# Mutating a minibinder against FliW

The target is the flagellar assembly factor FliW from Paenibacillus, and the starting design is a 64-residue minibinder.

Target: MIHIQTLQFGELNIQEESLISFKQGLPGFESLNRFTIITPDPELPFSFLQSADDGNIAFVITDPFLFYPDYEFDISDEDHQHLQLTSDPADVTVWSIVSIQDDIAASTINLLAPLVINNKVSIGKQCILHGSKYTTKHPLSVATNASAVEVGGDHARIDA

Starting design: NFPPLPIDIEEKIINGEKRYVFTVKEPYPGGRRRAIEIMEELKREGKLDPDKDLPGKGKFKRNQ

Structure prediction before any mutation:
Amino acid sequence: MIHIQTLQFGELNIQEESLISFKQGLPGFESLNRFTIITPDPELPFSFLQSADDGNIAFVITDPFLFYPDYEFDISDEDHQHLQLTSDPADVTVWSIVSIQDDIAASTINLLAPLVINNKVSIGKQCILHGSKYTTKHPLSVATNASAVEVGGDHARIDA
Amino acid sequence: NFPPLPIDIEEKIINGEKRYVFTVKEPYPGGRRRAIEIMEELKREGKLDPDKDLPGKGKFKRNQ
Repeated sequence: MIHIQTLQFGELNIQEESLISFKQGLPGFESLNRFTIITPDPELPFSFLQSADDGNIAFVITDPFLFYPDYEFDISDEDHQHLQLTSDPADVTVWSIVSIQDDIAASTINLLAPLVINNKVSIGKQCILHGSKYTTKHPLSVATNASAVEVGGDHARIDA
Repeated sequence: NFPPLPIDIEEKIINGEKRYVFTVKEPYPGGRRRAIEIMEELKREGKLDPDKDLPGKGKFKRNQ
């Protein structure tokens, strides 16, 4: 049991079994090597990647495939080995860090640097997708003027 | 309740190097449009308040 004071959640008692090792930390937070995932409201599609090394540091995360079902990326054999991945993806999860704004329509999701977690061995890494078409600031909620565009159904430039 | 969607991982040779491609197994029907609809419904019902339910705005804006 790890006892920590956190900015987001006050005092937490973290079970050691819930800890995820990020051996290289995250970019800009290389010394933060232990995280736990907290979902304070199950009615929302958001969770927190909470540092167990610094209670003031947490990242809002979501499932990128919920918002971008065509999201596809590849990682190196080196990253695959670091994560100790096998041929069975059943214990592997992908998260993306999000920037939530007061206007939810202005919120963004980082598709350039997914978090890949092997839940069988509790190892995670933020994998930077060098040369990818994705950016760090994709729209999270595109309440676009799709209804204002007279969609006749003959072309599908509108994401869905 | 939004458990992570199941994924596929496929080994491929890309530019002469072994790489591992990640895709979703079964996306939500309607994908992003459906996710937006859920979020807007939660906001209308008062179940989404960025200041209370997603605290720390500003400290997560940079480079992550």

The binder's N-terminal loop and first strand lie across the target's Leu66, Phe65 and Val92. Its second strand pairs with the target strand running through Phe73 and Ile75. Its helix rests against the target's Phe67 and Phe46, and a long tail continues past Phe48 and Phe59.

Every structure and binding outcome here comes from computational prediction rather than experiment. Each round makes one mutation in the incumbent, the best design so far, and is judged against it.

## Round 1: I7E

With I7E, predicted affinity is far lower. Ile7, on the binder's first strand, sits against the target's Phe65 and Val92, and the glutamate variant has no reliable pose. A likely reason is that a charged side chain would have to shed water against this greasy patch with little in return. The starting design remains the incumbent.

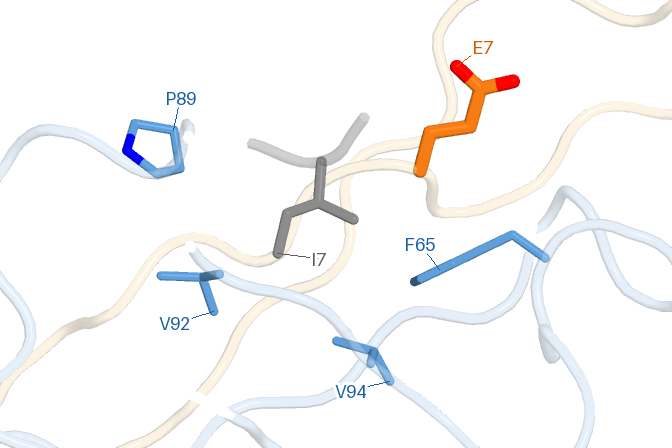
I7E laid onto the starting pose near the target's Phe65, Pro89, Val92 and Val94, with the old side chain gray, the new one orange and target residues blue. These views use one predicted model apiece and draw its polar contacts as dashes; only those that persist from model to model count as bonds in the text.

## Round 2: K57Y

K57Y, in the binder's tail, leaves predicted affinity about the same. Lys57 forms a salt bridge with the target's Asp102. Tyrosine instead lies against the target's Leu44, Phe46 and Phe48 and hydrogen-bonds to the Phe46 backbone. The binder's Pro50, Leu54 and Pro55 each give up some packing, so gains and losses may cancel. Lysine stays.

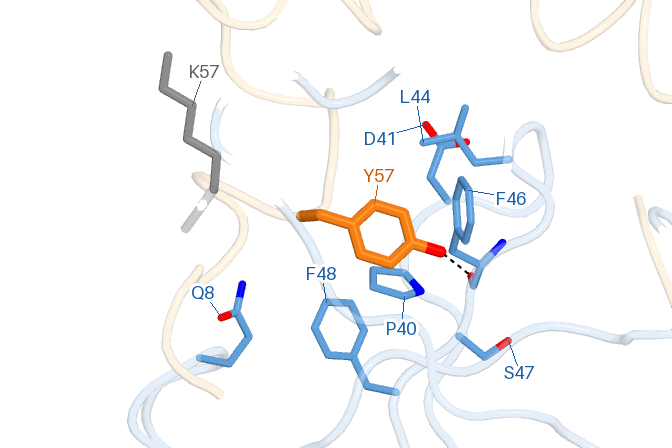
K57Y near the target's Leu44, Phe46 and Phe48, with the old binder laid onto the new pose.

## Round 3: Q64N

The predicted effect of Q64N is neutral. The binder's last residue, Gln64, touches the target's Phe29 and Phe59 and makes hydrogen bonds with Pro27, Asn110 and Gln126. The shorter asparagine retains only the backbone bond to Asn110, suggesting that the lost contacts contribute little. The incumbent stands.

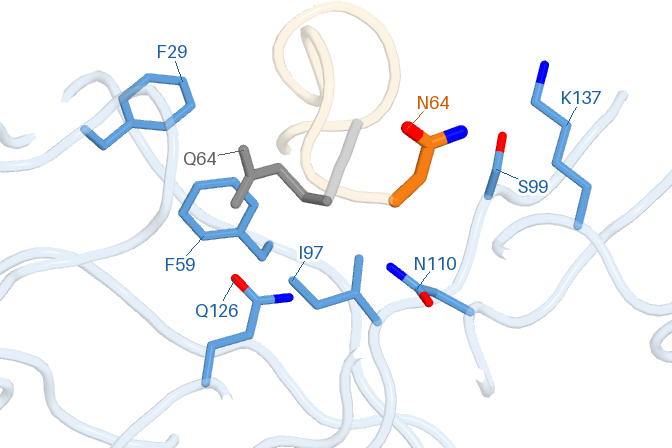
Q64N among target residues including Phe29, Phe59, Asn110 and Gln126.

## Round 4: K43M

K43M is predicted to boost binding. On the binder's helix, Lys43 only grazes the target's Asp102, whereas methionine packs against Ile104. A flexible, uncharged chain plausibly suits that hydrophobic neighbour better.

Farther along the helix, the binder's Arg32 gains hydrogen bonds to the backbones of the target's Phe67 and Leu140, and Ala35 reaches the target's Pro45. In the tail, Lys57 loses its salt bridge and Phe60 leaves the target's Ala58. This variant becomes the incumbent.

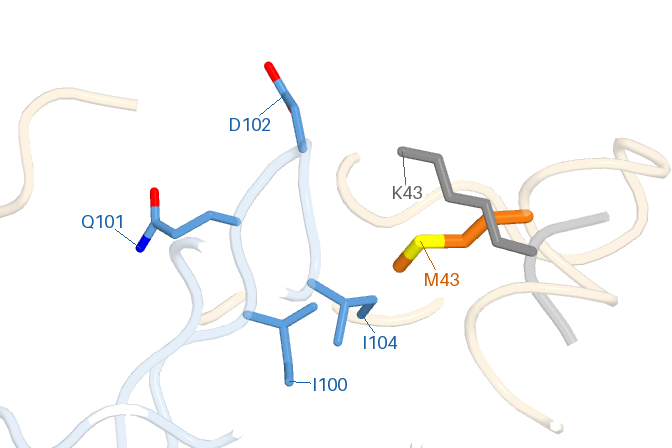
K43M beside the target's Asp102 and Ile104, with the old binder laid onto the new pose.

## Round 5: Y20S

After Y20S, the modelled interaction is about as strong as before. Tyr20, on the binder's second strand, lies against the target's Asp77 and His80 and hydrogen-bonds to Asp77. Serine loses these contacts but preserves the backbone pairing with the target's Ile75. It also hydrogen-bonds to His80, as does the binder's Glu11, and the Lys57 salt bridge returns. These polar contacts may compensate for the missing ring. Tyrosine is retained.

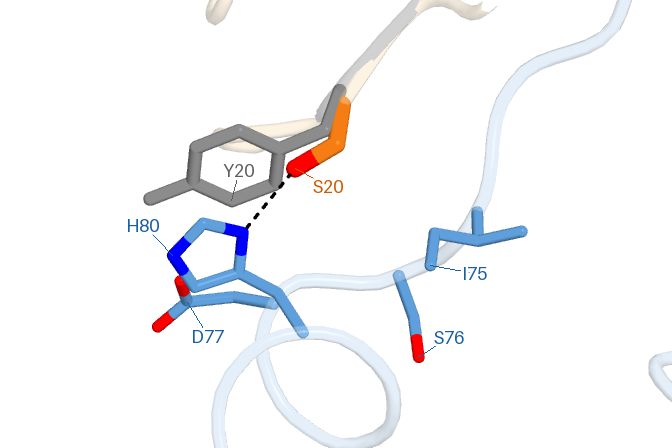
Y20S next to the target's Ile75, Ser76, Asp77 and His80.

## Round 6: G31A

The G31A variant is predicted to bind more weakly. Glycine and alanine at this helix position both just brush the target's Leu66. Elsewhere, the binder's Tyr28 comes off Leu66, its Arg32 comes off the target's Tyr68, and its Lys18 loses a backbone hydrogen bond with the target's Asp77. The added methyl may disturb how the helix sits, though the local contacts do not show why. Glycine stays.

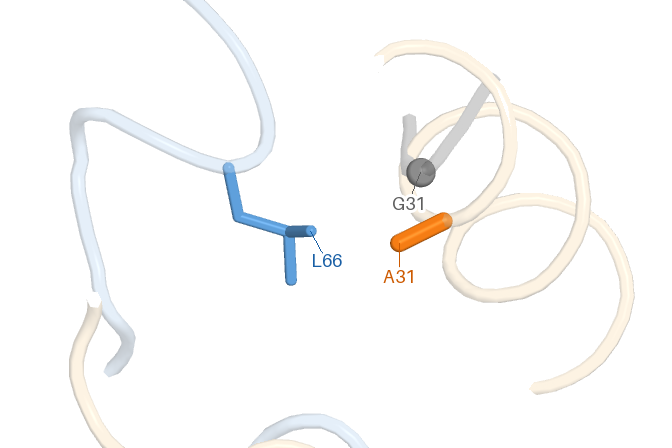
G31A beside the target's Leu66.

## Round 7: N1Q

N1Q makes no real difference to predicted affinity. Either residue at the binder's N-terminus forms a backbone hydrogen bond with the target's Pro42, an interaction that needs no particular side chain. The binder's Lys57 regains its salt bridge while Lys18 loses its backbone bond. The mutation is not carried forward.

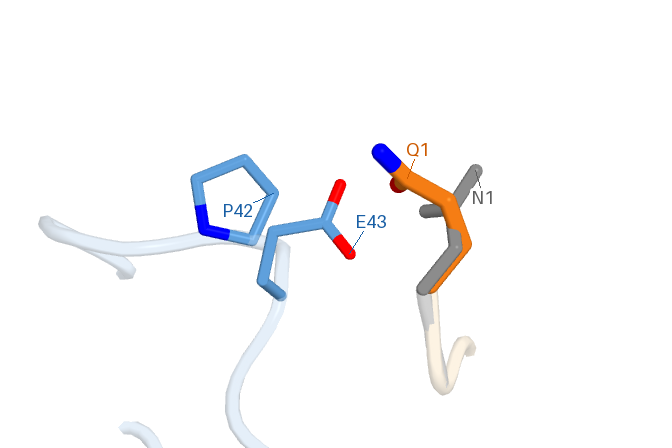
N1Q near the target's Pro42 and Glu43.

## Round 8: F22N

With F22N, the modelled interaction gets much weaker. Phe22, on the binder's second strand, pairs its backbone with the target's Phe73 and sets its ring among Phe73, Ile75, Val94 and Val116. The asparagine variant cannot be placed with confidence. A small polar amide probably leaves this hydrophobic pocket poorly filled. The incumbent is unchanged.

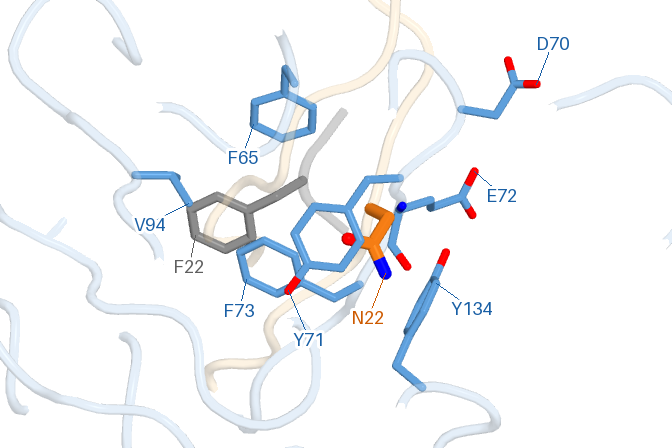
F22N laid onto the earlier pose, near the target's Phe65, Phe73 and Val94.

## Round 9: V24L

The V24L variant is predicted to bind about as tightly as the incumbent. Val24, on the second strand, touches the target's Phe65, and leucine keeps that contact while extending to Pro69. The binder's Pro55 picks up the target's Ala58, but Arg32 loses the target's Tyr68. Either aliphatic side chain seems adequate, and valine remains.

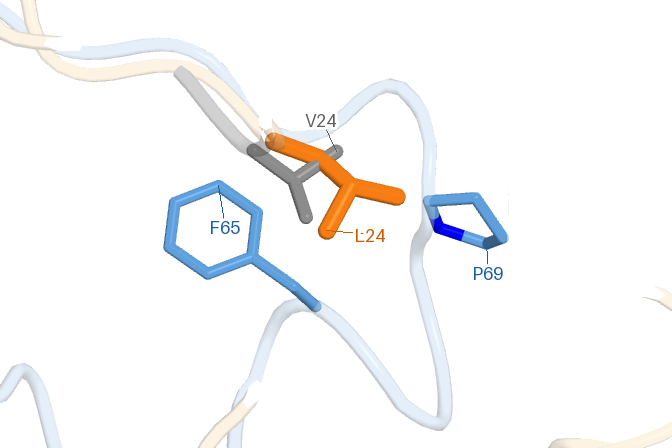
V24L with the target's Phe65 and Pro69.

## Round 10: R33E

R33E reverses a charge on the binder's helix, and predicted affinity holds steady. Neither arginine nor glutamate makes lasting contact with the target, which probably explains the indifference. Arginine stays.

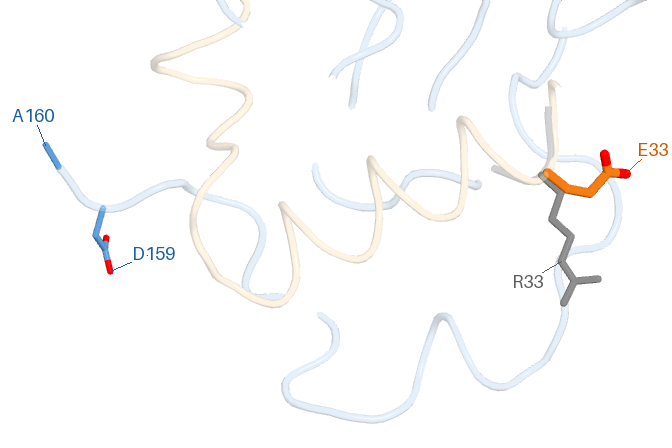
R33E with the target's Asp159 and Ala160.

## Round 11: F22H

For F22H, the predicted effect is neutral. Histidine preserves the backbone pairing and still packs against the target's Phe73 and Ile75. It falls short of Val94 and Val116, although the binder's Ile7 now touches Val94. Taken with F22N, this suggests that the pocket needs a flat ring of sufficient size and can tolerate some polarity. Phenylalanine is kept.

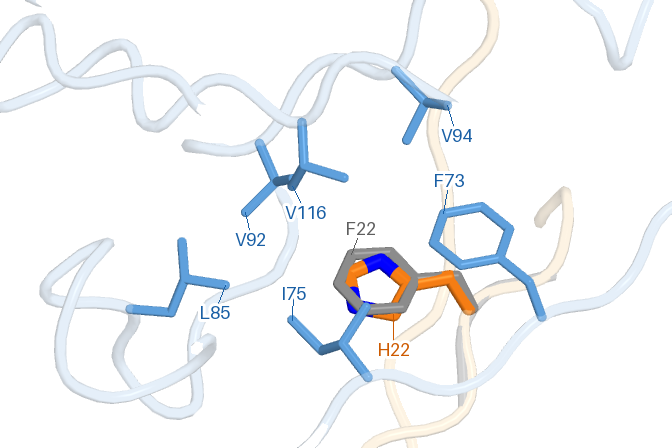
F22H among the target's Phe73, Ile75, Val94 and Val116.

## Round 12: R19K

The modelled interaction is essentially unchanged by R19K. Arg19, on the binder's second strand, runs along the target's Asp74, Ile75 and Ser76 and forms a salt bridge with Asp74. Lysine merely touches Asp74. The bridge therefore looks dispensable, at least when the positive charge is preserved. The incumbent stands.

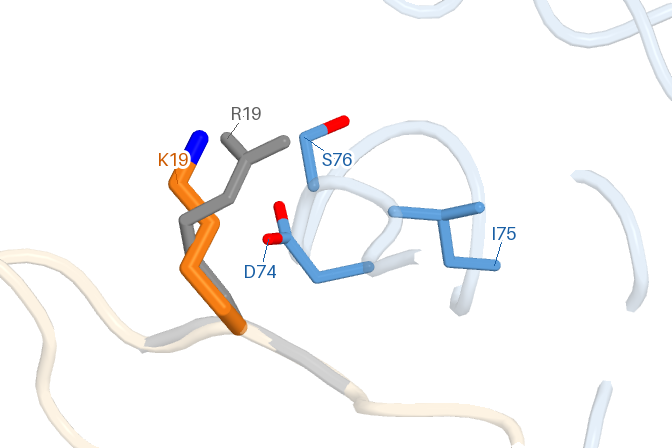
R19K alongside the target's Asp74, Ile75 and Ser76.

## Round 13: A35K

A35K is predicted to diminish binding. Ala35, on the helix, nestles against the target's Pro45 and Phe67. Lysine keeps only Phe67, and the pose shifts. The binder's Arg32 loses its hydrogen bond to the target's Phe67 and its packing with Phe67 and Tyr68, while the binder's Leu48 and Leu54 find new contacts. A long, charged side chain probably does not fit where the helix lies so close. Alanine stays.

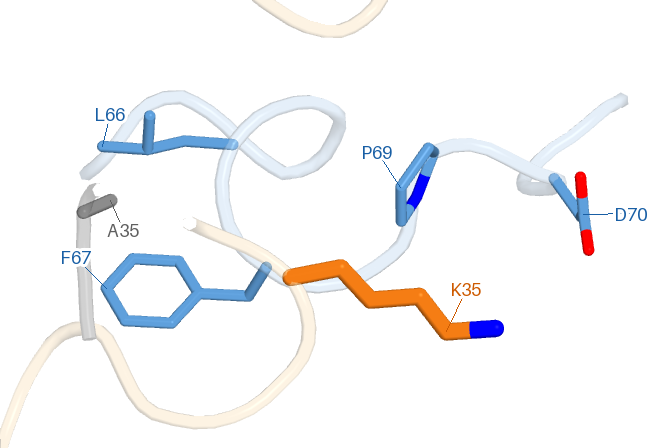
A35K near the target's Leu66, Phe67, Pro69 and Asp70, with the old binder laid onto the new pose.

## Round 14: L5Y

Predicted affinity is lower with L5Y. Leu5, in the N-terminal loop, packs against the target's Asp63 and Phe65. Tyrosine keeps the backbone hydrogen bond to Asp63 but packs on Phe65 and Leu66 instead. The binder's Ile7 and Met39 gain contacts, yet Lys18 leaves the target's Asp77 and Arg32 leaves the target's Tyr68. The bulkier ring may nudge the binder out of its seat. Leucine remains.

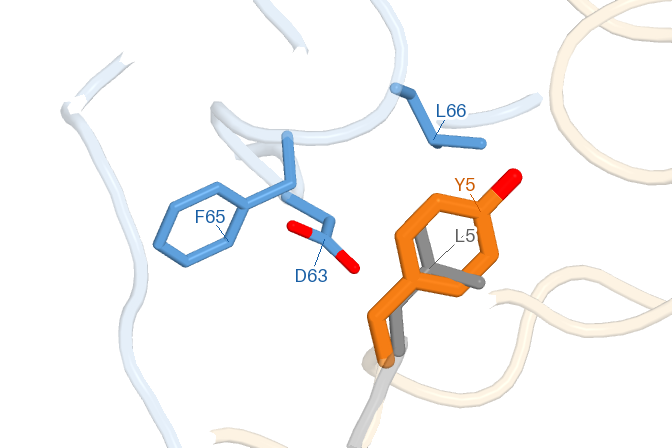
L5Y beside the target's Asp63, Phe65 and Leu66.

## Round 15: F2L

The predicted effect of F2L is negative. The binder's Phe2, in the same loop, spans the target's Glu43, Leu44, Pro45 and Leu66, while leucine reaches only Pro45. Hydrophobic character alone seems insufficient here, and the breadth of the ring probably matters. The mutation is dropped.

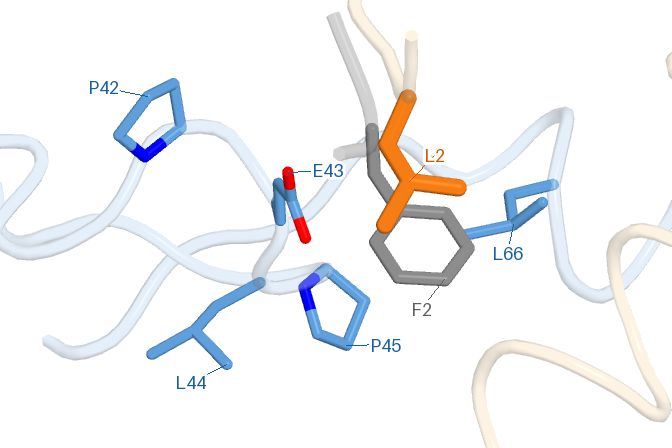
F2L near the target's Glu43, Leu44, Pro45 and Leu66.

## Round 16: R34I

With R34I, the modelled interaction gets stronger. Neither side chain at this helix position makes steady contact with the target. The binder's Leu48 gains packing against the target's Leu44, and Lys18 loses its backbone bond with the target's Asp77. These changes do not clearly explain the result, and any benefit is presumably indirect. The variant becomes the incumbent.

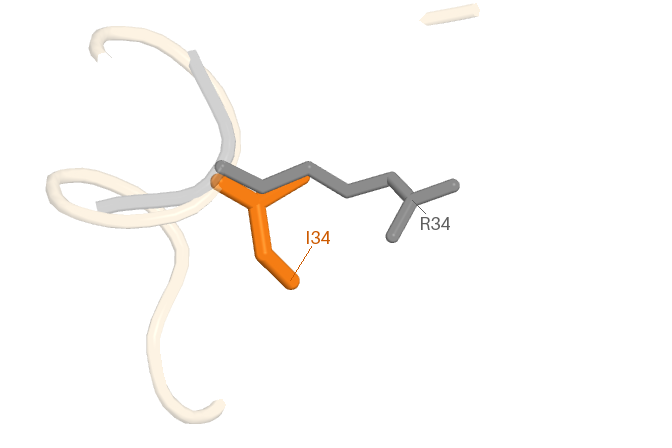
R34I, with no target residue close enough to be drawn.

## The resulting design

The best design carries K43M and R34I. It is predicted to bind far more tightly than the starting design, and its interface is modelled with confidence.

Final design: NFPPLPIDIEEKIINGEKRYVFTVKEPYPGGRRIAIEIMEELMREGKLDPDKDLPGKGKFKRNQ

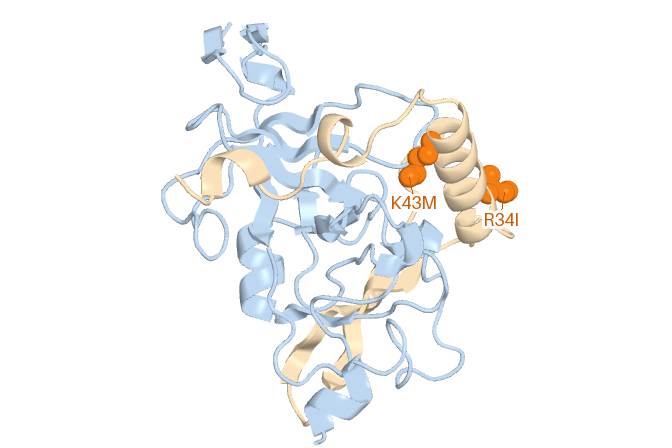
The final complex, with the target pale blue, the binder pale orange and the side chains that differ from the start as orange spheres.

## What FliW wants from a binder

The predictions favor hydrophobic anchors of the proper shape. On the binder, that means a broad ring at position 2 over the target's Pro45 and Leu66, with leucine at 5 and isoleucine at 7 against the target's Phe65. Position 22 needs a ring, phenylalanine or histidine, against the target's Phe73 and Ile75, where the strands pair.

Along the binder's helix, they favor glycine at 31, alanine at 35 and methionine at 43, facing the target's Ile104. Isoleucine at 34 is also favored, for reasons that remain unclear. Binder positions 1, 19, 20, 24, 33, 57 and 64 each tolerate the substitution tried, even where a salt bridge or hydrogen bond disappears.

The changes to avoid, on these predictions, are a buried charge at 7 and a small polar side chain at 22 above all, followed by extra bulk at 5, 31 or 35 and loss of the ring at 2.